# Reading a minibinder's interface with YigI

Our starting design is a 92-residue minibinder that lays its β-sheet against the strands of YigI, a medium/long-chain acyl-CoA thioesterase from Alphaproteobacteria.

Target sequence: MPAAALRPAPITRNPAYATDIAASFARQGALVTIGAELGEVTPGRCVVRLIVTDRVRQHHGFVHGGIVGMIGDVAGCYAAMTLFDPGVEILTLEYKINFLRPANGDLLIATGQVVRSGRSVTVTTTEIEAVATDGTRSVCAILQQSSMPG

Starting binder: DDDDEDVFIDIDEDDDDGPVSYTHFTVNISDTLLFADVLYDKDDGEYVFNVHAVDDDDEITEYFGTASDKEELKEVIEEAFSDYGNVEVFFR

Computed backbone of the complex, before any changes:
Amino acid sequence: MPAAALRPAPITRNPAYATDIAASFARQGALVTIGAELGEVTPGRCVVRLIVTDRVRQHHGFVHGGIVGMIGDVAGCYAAMTLFDPGVEILTLEYKINFLRPANGDLLIATGQVVRSGRSVTVTTTEIEAVATDGTRSVCAILQQSSMPG
Amino acid sequence: DDDDEDVFIDIDEDDDDGPVSYTHFTVNISDTLLFADVLYDKDDGEYVFNVHAVDDDDEITEYFGTASDKEELKEVIEEAFSDYGNVEVFFR
């Protein structure tokens, strides 16, 4: 019987996963440049938050799709990395981003989750939400990704 | 059934050198848009799929799983989509 509707509860073998990921996040100059912040990190899951400023907007005032993709990629990669052995770096193989609507809001929240962790390839999905000034959330993009230890 | 919408999904496997093969597709069934990613993991010898179904109210349902071969993959995808229409999967 396929388990198409359920996400398995992953188990980490690195008790320092949250500390390791926070340190890695802090060293990424691109994330510092755009003002991205690390949110909750649990086994198989990672949240990245972006407070939207003019620096990340495109010419019509929405968040640039490349920025949406960057925070989605990071959230998915770190979600996968929670399940790696200590000291193992991550390498993205490929991702596809599906834009559902313009990224219009004061805050973006990217939530990466592991679909399946194999011997070398980990598959993740990431939903990116735009949060409006009044707190209304809507998913503006879905990113589907595979990665491996580097 | 003649009343159901028929949907045909064509999975094309790539014989490249990389550690995985991908197929990505987007399907609109009735008022639901489905984003799907199907990959074959060459190291573990299995298919991995994930699908997001986005309905008219922007409600998102995720379907995901694994399959050991093409026959199982076809069955699990067709079962996952069965609430949206008559779905048939083909491999190339």
């Amino acid at each position: 019987m396929p388990a198409a509707a359920l996400r398995p509860a992953p188990i980490t073998r690195n008790p320092a996963y949250a500390t390791d990921i926070a340190a890695s996040f802090a060293r990424q100059g691109a994330l510092v440049t755009i003002g991205a912040e690390l949110g909750e990190v649990t086994p198989g899951r990672c949240v990245v938050r972006l407070i939207v400023t003019d620096r990340v907007r495109q010419h019509h005032g929405f968040v640039h799709g490349g920025i949406v993709g960057m925070i989605g990629d990071v959230a998915g990669c770190y979600a996968a990395m929670t399940l790696f052995d200590p000291g193992v770096e991550i390498l993205t193989l490929e991702y596809k981003i599906n834009f559902l609507r313009p990224a219009n809001g004061d805050l973006l929240i990217a939530t990466g989750q592991v679909v399946r962790s194999g011997r070398s390839v980990t598959v993740t999905t990431t939903e990116i939400e735009a949060v409006a000034t009044d707190g209304t959330r809507s998913v503006c993009a879905i990113l589907q990704q595979s990665s491996m230890p580097g | 059934d003649d009343d159901d919408e028929d949907v045909f999904i064509d999975i094309d496997e790539d014989d490249d050198d990389g550690p995985v093969s991908y197929t990505h597709f987007t399907v609109n069934i009735s008022d639901t848009l489905l984003f799907a990613d199907v990959l074959y993991d060459k190291d573990d010898g299995e298919y991995v799929f994930n699908v997001h179904a986005v309905d008219d109210d922007d409600e998102i349902t995720e379907y995901f799983g694994t399959a050991s071969d093409k026959e199982e993959l076809k069955e699990v995808i067709e079962e996952a989509f069965s609430d949206y229409g008559n779905v048939e999967v083909f491999f190339r």

At one end, the binder's Asp41, Asp44 and Glu46 gather around target Arg116. In the middle, binder Asn50 and His52 rest on target Thr125, and farther along, binder Phe35 and Val54 meet target Leu100.

Every structure and binding outcome here is a computed prediction, not a measurement. Each variant is made from, and compared with, the best design so far, which we call the baseline.

## 1. D41E

What happens to binding in the D41E variant? It is predicted to fall sharply. Binder Asp41, on strand 3, forms a salt bridge with target Arg116 and lies against Val121. Glutamate keeps the charge, yet the binder can no longer be placed reliably, suggesting that the extra length fits poorly.

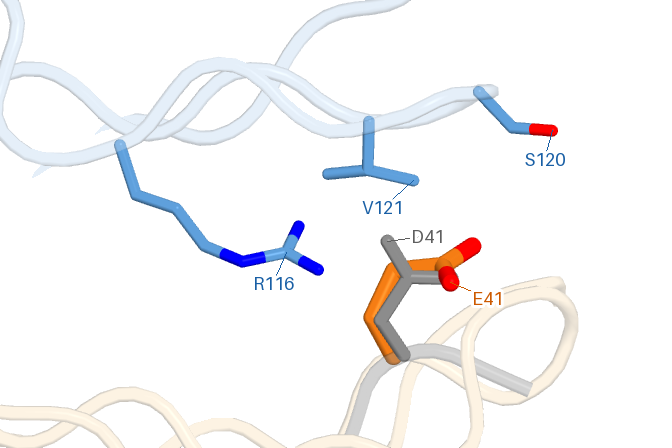
D41E beside target Arg116, Ser120 and Val121, with the old side chain gray, the new one orange and the target's residues blue. These views use one predicted model apiece and draw its polar contacts as dashes; only those that persist from model to model count as bonds in the text.

## 2. A80V

Is a colleague right that A80V binds more poorly? No, it is predicted to bind more strongly and becomes the baseline. Ala80, in the binder's helix, has no lasting target contact, while valine just grazes target Pro2 and Ala3. So light a touch hardly explains the gain.

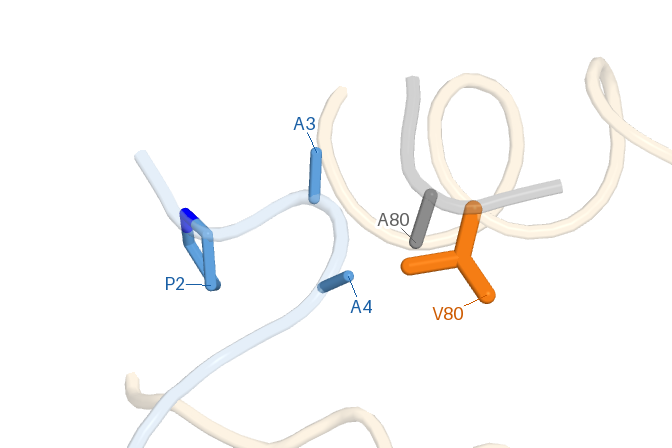
A80V near target Pro2, Ala3 and Ala4.

## 3. P19E, H52N and Y63Q

Do P19E, H52N and Y63Q reduce affinity? Yes, predicted affinity drops. Binder loop residue 19 moves from target Leu93 to Met148. The binder's new Asn52 hydrogen-bonds to target Gln144 but leaves Thr125, and its Gln63 loses tyrosine's contact with target Ala3. Lost ring packing may matter, though we cannot single out a substitution.

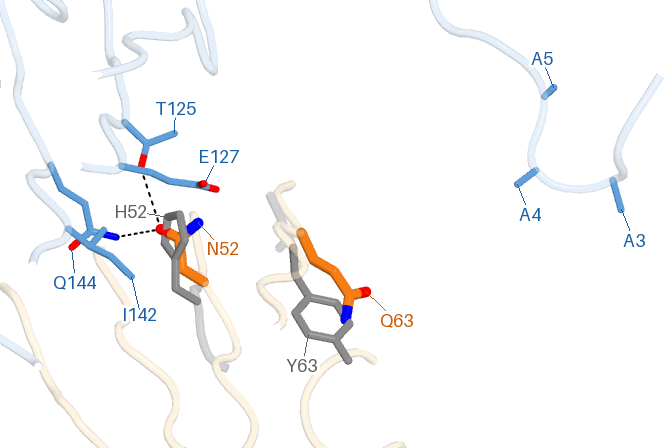
H52N and Y63Q with target Ala3, Thr125, Ile142 and Gln144.

## 4. F64H

Does F64H bring stronger binding? No, computed binding matches the baseline, which stays. On binder strand 5, Phe64 covers target Ala5, Leu6, Arg7 and Val115. Histidine keeps Arg7 and Val115, and a new hydrogen bond to Arg7 perhaps offsets its smaller footprint.

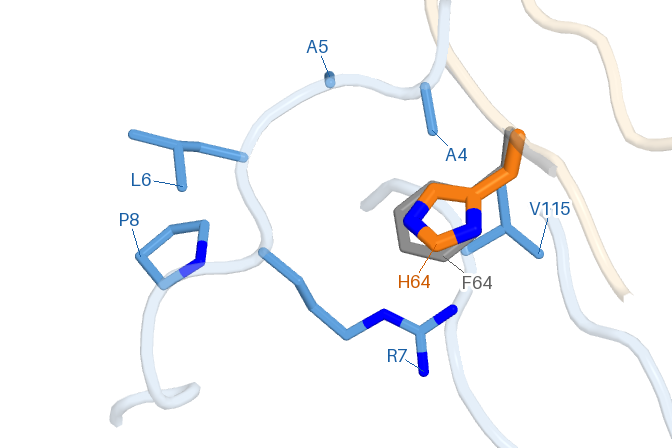
F64H beside target Ala5, Leu6, Arg7 and Val115.

## 5. Y22V and F64N

Would Y22V with F64N strengthen the grip? No, the modelled grip weakens. Valine on binder strand 2 still meets target Glu94, but binder Asn64 retains only target Val115. Binder Phe35 also loses its backbone hydrogen bond to target Gln144. Removing both aromatic rings may leave too little surface buried.

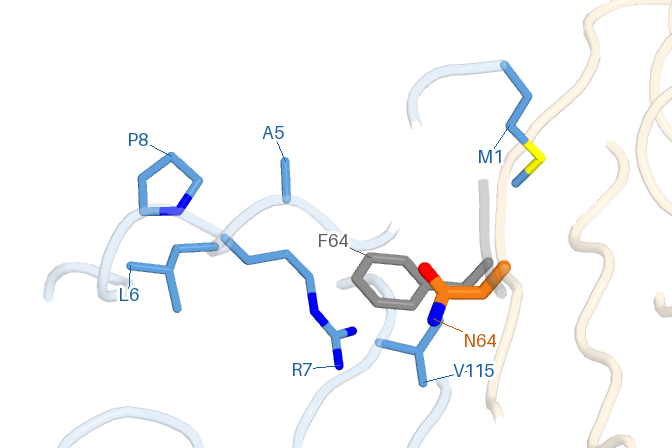
F64N with target Ala5, Leu6, Arg7 and Val115.

## 6. D37N, D41P and I60P

What do D37N, D41P and I60P do to binding? It is expected to fall steeply. The original binder residues touch target Gln144, Arg116 and Val139 respectively, whereas the variant finds no dependable placement. Proline lacks a backbone amide hydrogen, so it could disrupt strands 3 and 5.

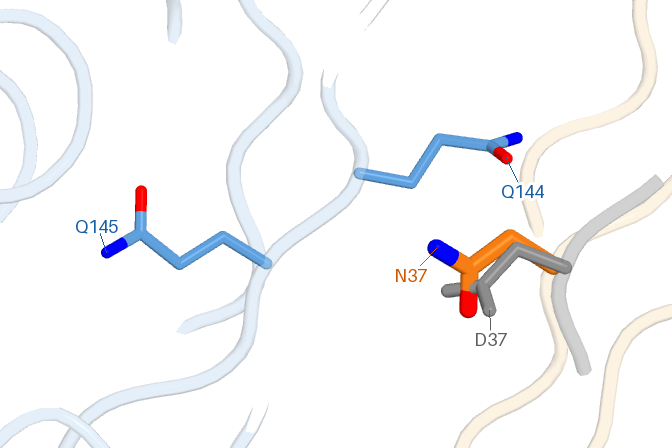
D37N, overlaid on the earlier design's pose, near target Gln144 and Gln145.

## 7. P19I

Is it true that P19I binds more poorly than the baseline? Yes, far more poorly in the prediction. As with glutamate, this binder loop position trades target Leu93 for Met148. Binder Asn50 also loses target Thr125 and Gln144. Proline's rigidity may hold the loop in a shape that helps seat the sheet.

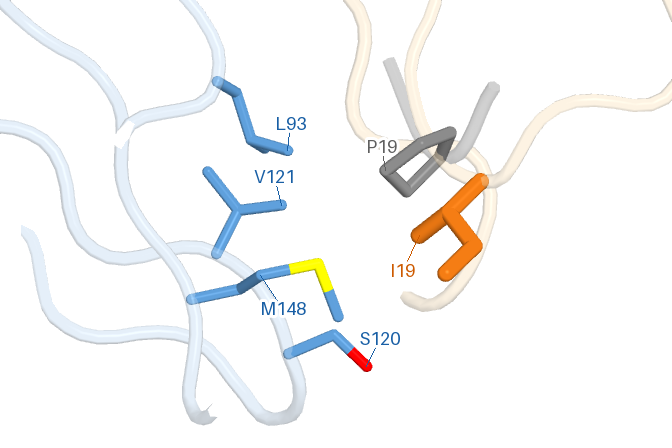
P19I among target Leu93, Val121 and Met148.

## 8. A36G

Does A36G lower affinity? Yes, computed affinity declines. Ala36 on binder strand 3 only brushes target Gln144, and glycine only brushes Lys96. However, binder Phe35 loses its backbone bond to Gln144, so flexible glycine may loosen the strand.

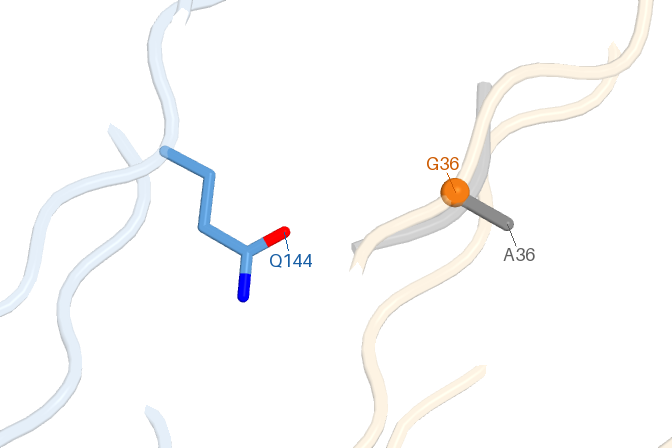
A36G beside target Gln144.

## 9. Y22V, D37S and F64H

Do Y22V, D37S and F64H produce stronger binding? No, predicted binding is much weaker. In the baseline, these binder positions meet target Glu94, Gln144 and the patch around Arg7, respectively. The variant gives no trustworthy arrangement, leaving no new contacts to explain the loss.

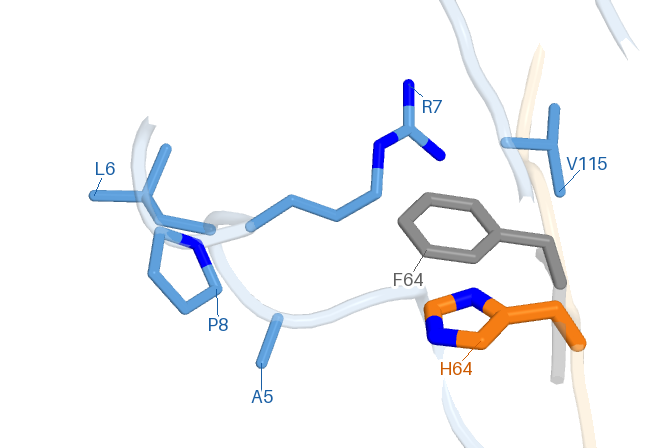
F64H near target Leu6, Arg7 and Val115.

## 10. E46M, F49H and Y63P

Would E46M, F49H and Y63P tighten the hold? No, the modelled hold weakens greatly and the binder shifts. On binder strand 4, Met46 touches target Arg116 without glutamate's salt bridge, and residue 49 skims target Gln144 instead of Val115. Binder Pro63 loses target Ala3. Both the missing charge and a distorted strand could contribute.

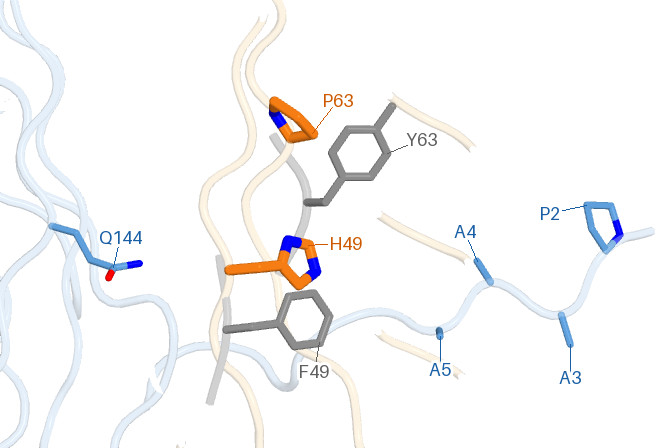
Y63P and F49H with target Ala3 and Gln144.

## 11. N50Q

What happens to binding with N50Q? It is expected to stay put, so we keep the baseline. Asn50 on binder strand 4 rests on target Thr125 and hydrogen-bonds to Gln144. Glutamine reverses those roles and also bonds to the backbone of target Thr124, apparently an even exchange.

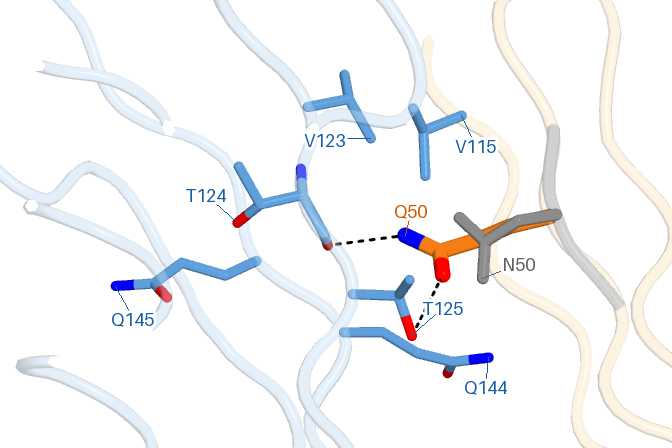
N50Q among target Thr124, Thr125 and Gln144.

## 12. N50V and F64H

A colleague expects poorer binding from N50V with F64H; do you agree? The prediction is stronger binding, and both substitutions carry forward. Binder Val50 gives up the hydrogen bond to target Gln144 and nestles against Val115 and Thr125, while binder His52 now bonds to Gln144. Binder His64 keeps target Arg7 and Val115. Since F64H alone changes little, the gain probably comes from valine, a strand-favoring nonpolar residue, at least in this pairing.

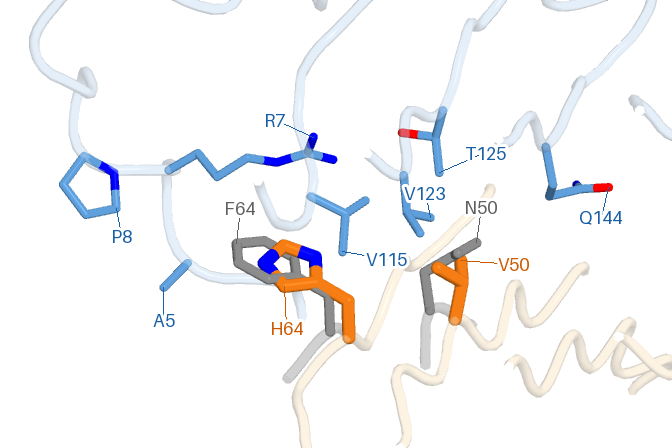
F64H and N50V with target Arg7, Val115, Thr125 and Gln144.

## 13. V20P, Y22V and D37S

Do V20P, Y22V and D37S reduce affinity? No, they raise predicted affinity and join the baseline. Binder Pro20 keeps the loop against target Leu93 and Val121. Binder Val22 retains target Glu94 but loses Ser146, and binder Ser37 retains target Gln144 while surrendering a salt bridge to Lys96. The binder's His24 and Phe35 backbone gain hydrogen bonds to Gln144, perhaps because smaller side chains let the sheet settle.

Notice that every substitution from variant 9 is now present. Their effect evidently depends on the surrounding sequence.

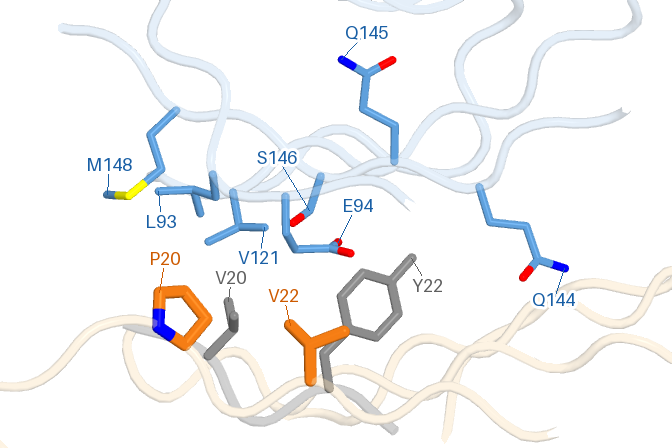
Y22V and V20P near target Leu93, Glu94, Val121 and Ser146.

## 14. D43E, D44Y and E46D

Do D43E, D44Y and E46D bring stronger binding? No, computed binding is comparable, and the baseline stands. In the binder's loop, Tyr44 lies against target Arg116 without aspartate's salt bridge, while Glu43 keeps target Ser120 and adds a bridge to Arg119. Binder Asp46 still pairs with Arg116, so gains and losses may cancel.

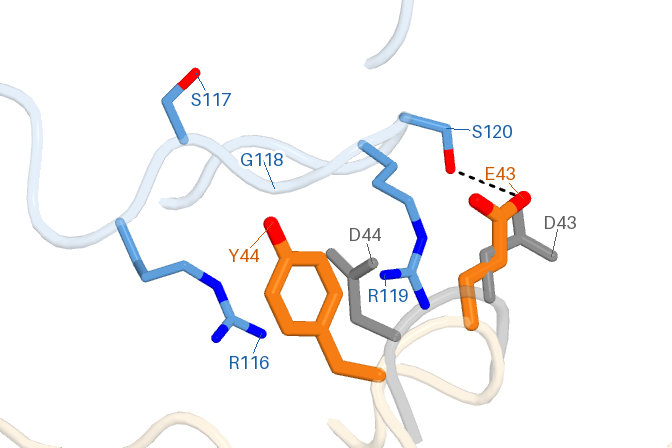
D44Y and D43E beside target Arg116, Gly118, Arg119 and Ser120.

## 15. T26A, A36G and D41N

Would T26A, A36G and D41N strengthen the grip? No, it is predicted to weaken. Ala26 on binder strand 2 cannot make threonine's hydrogen bond to target Lys96, and the binder's neutral Asn41 loses the salt bridge to target Arg116. Binder Gly36, like alanine, scarcely reaches target Gln144, but was unfavorable alone. Each could contribute.

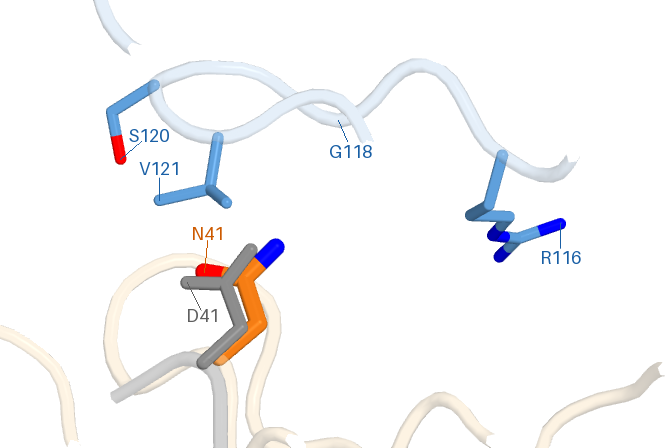
D41N with target Arg116, Gly118, Ser120 and Val121.

## 16. D58G

How does binding respond to D58G? It is predicted to hold steady, and the baseline remains. Asp58 on binder strand 5 forms a salt bridge with target Arg101, while glycine makes no stable contact. That bridge seems dispensable, possibly because water competes for it.

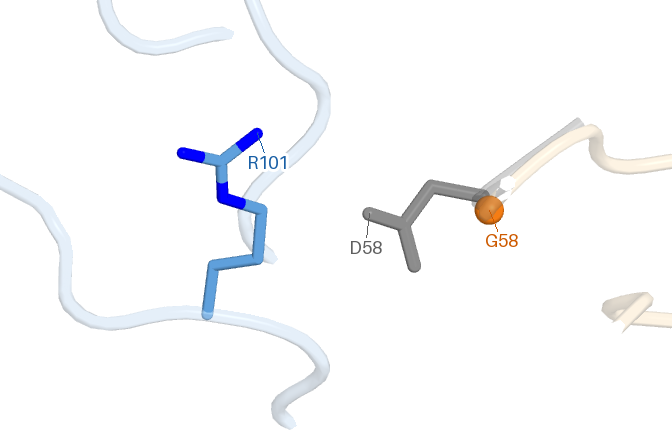
D58G beside target Arg101.

## 17. L39I

Is it true that L39I binds more poorly? No, modelled binding is similar, and we retain leucine. Either side chain on binder strand 3 rests against target Val121, so this nonpolar contact appears to accept both shapes.

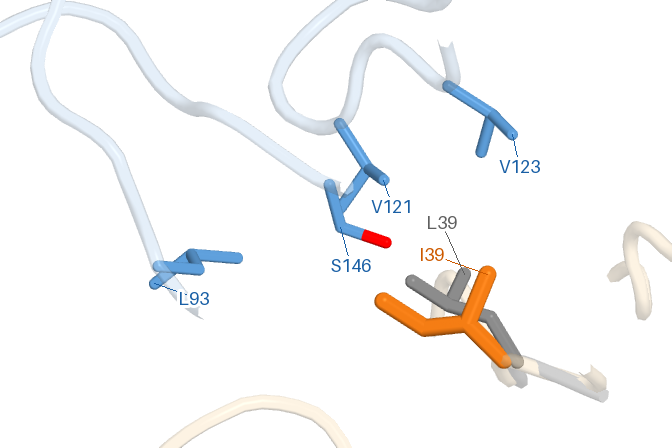
L39I near target Leu93, Val121 and Val123.

## 18. L39P and D44P

Do L39P and D44P reduce affinity? Yes, predicted affinity falls sharply. Binder Pro39 only skims target Val121, and binder Pro44 loses aspartate's contacts with target Arg116 and Arg119. Binder Asp41 also lets go of Arg116, suggesting that the prolines deform this strand and loop.

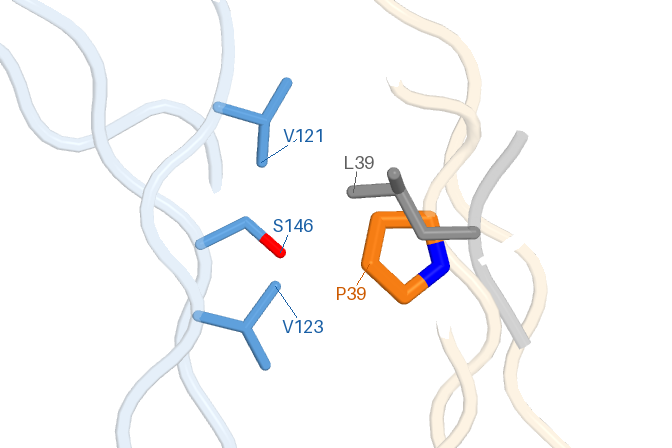
L39P with target Val121, Val123 and Ser146.

## What YigI wants from a binder

The best design is variant 13, carrying V20P, Y22V, D37S, N50V, F64H and A80V. It is predicted to bind far better than the start, with a confidently modelled interface.

Final binder: DDDDEDVFIDIDEDDDDGPPSVTHFTVNISDTLLFASVLYDKDDGEYVFVVHAVDDDDEITEYHGTASDKEELKEVIEEVFSDYGNVEVFFR

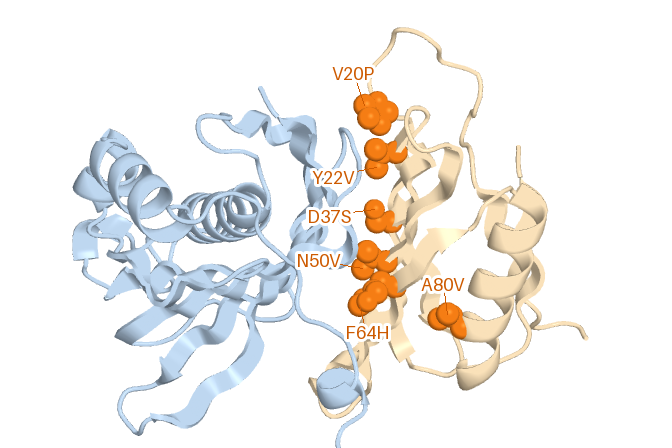
The final complex, with the target pale blue, the binder pale orange and side chains that differ from the start as orange spheres.

The predictions favor an acidic binder cluster at positions 41, 44 and 46 facing target Arg116. Position 41 prefers short aspartate, while the nearby acids tolerate some rearrangement.

In the middle of the binder's sheet, they favor valine at 50 against target Val115 and Thr125, and accept leucine or isoleucine at 39 against target Val121. In the best model, target Gln144 hydrogen-bonds with the binder's His24, His52 and Phe35 backbone. Small binder residues at 22 and 37 are favored only in combination with other substitutions, histidine can serve at 64, and the charge at 58 looks optional.

The predictions argue against replacing binder Pro19, putting glycine at 36 or stripping charge from around target Arg116. They also counsel keeping proline to the loops: every variant that puts it in a strand fares far worse, although each carries other substitutions too.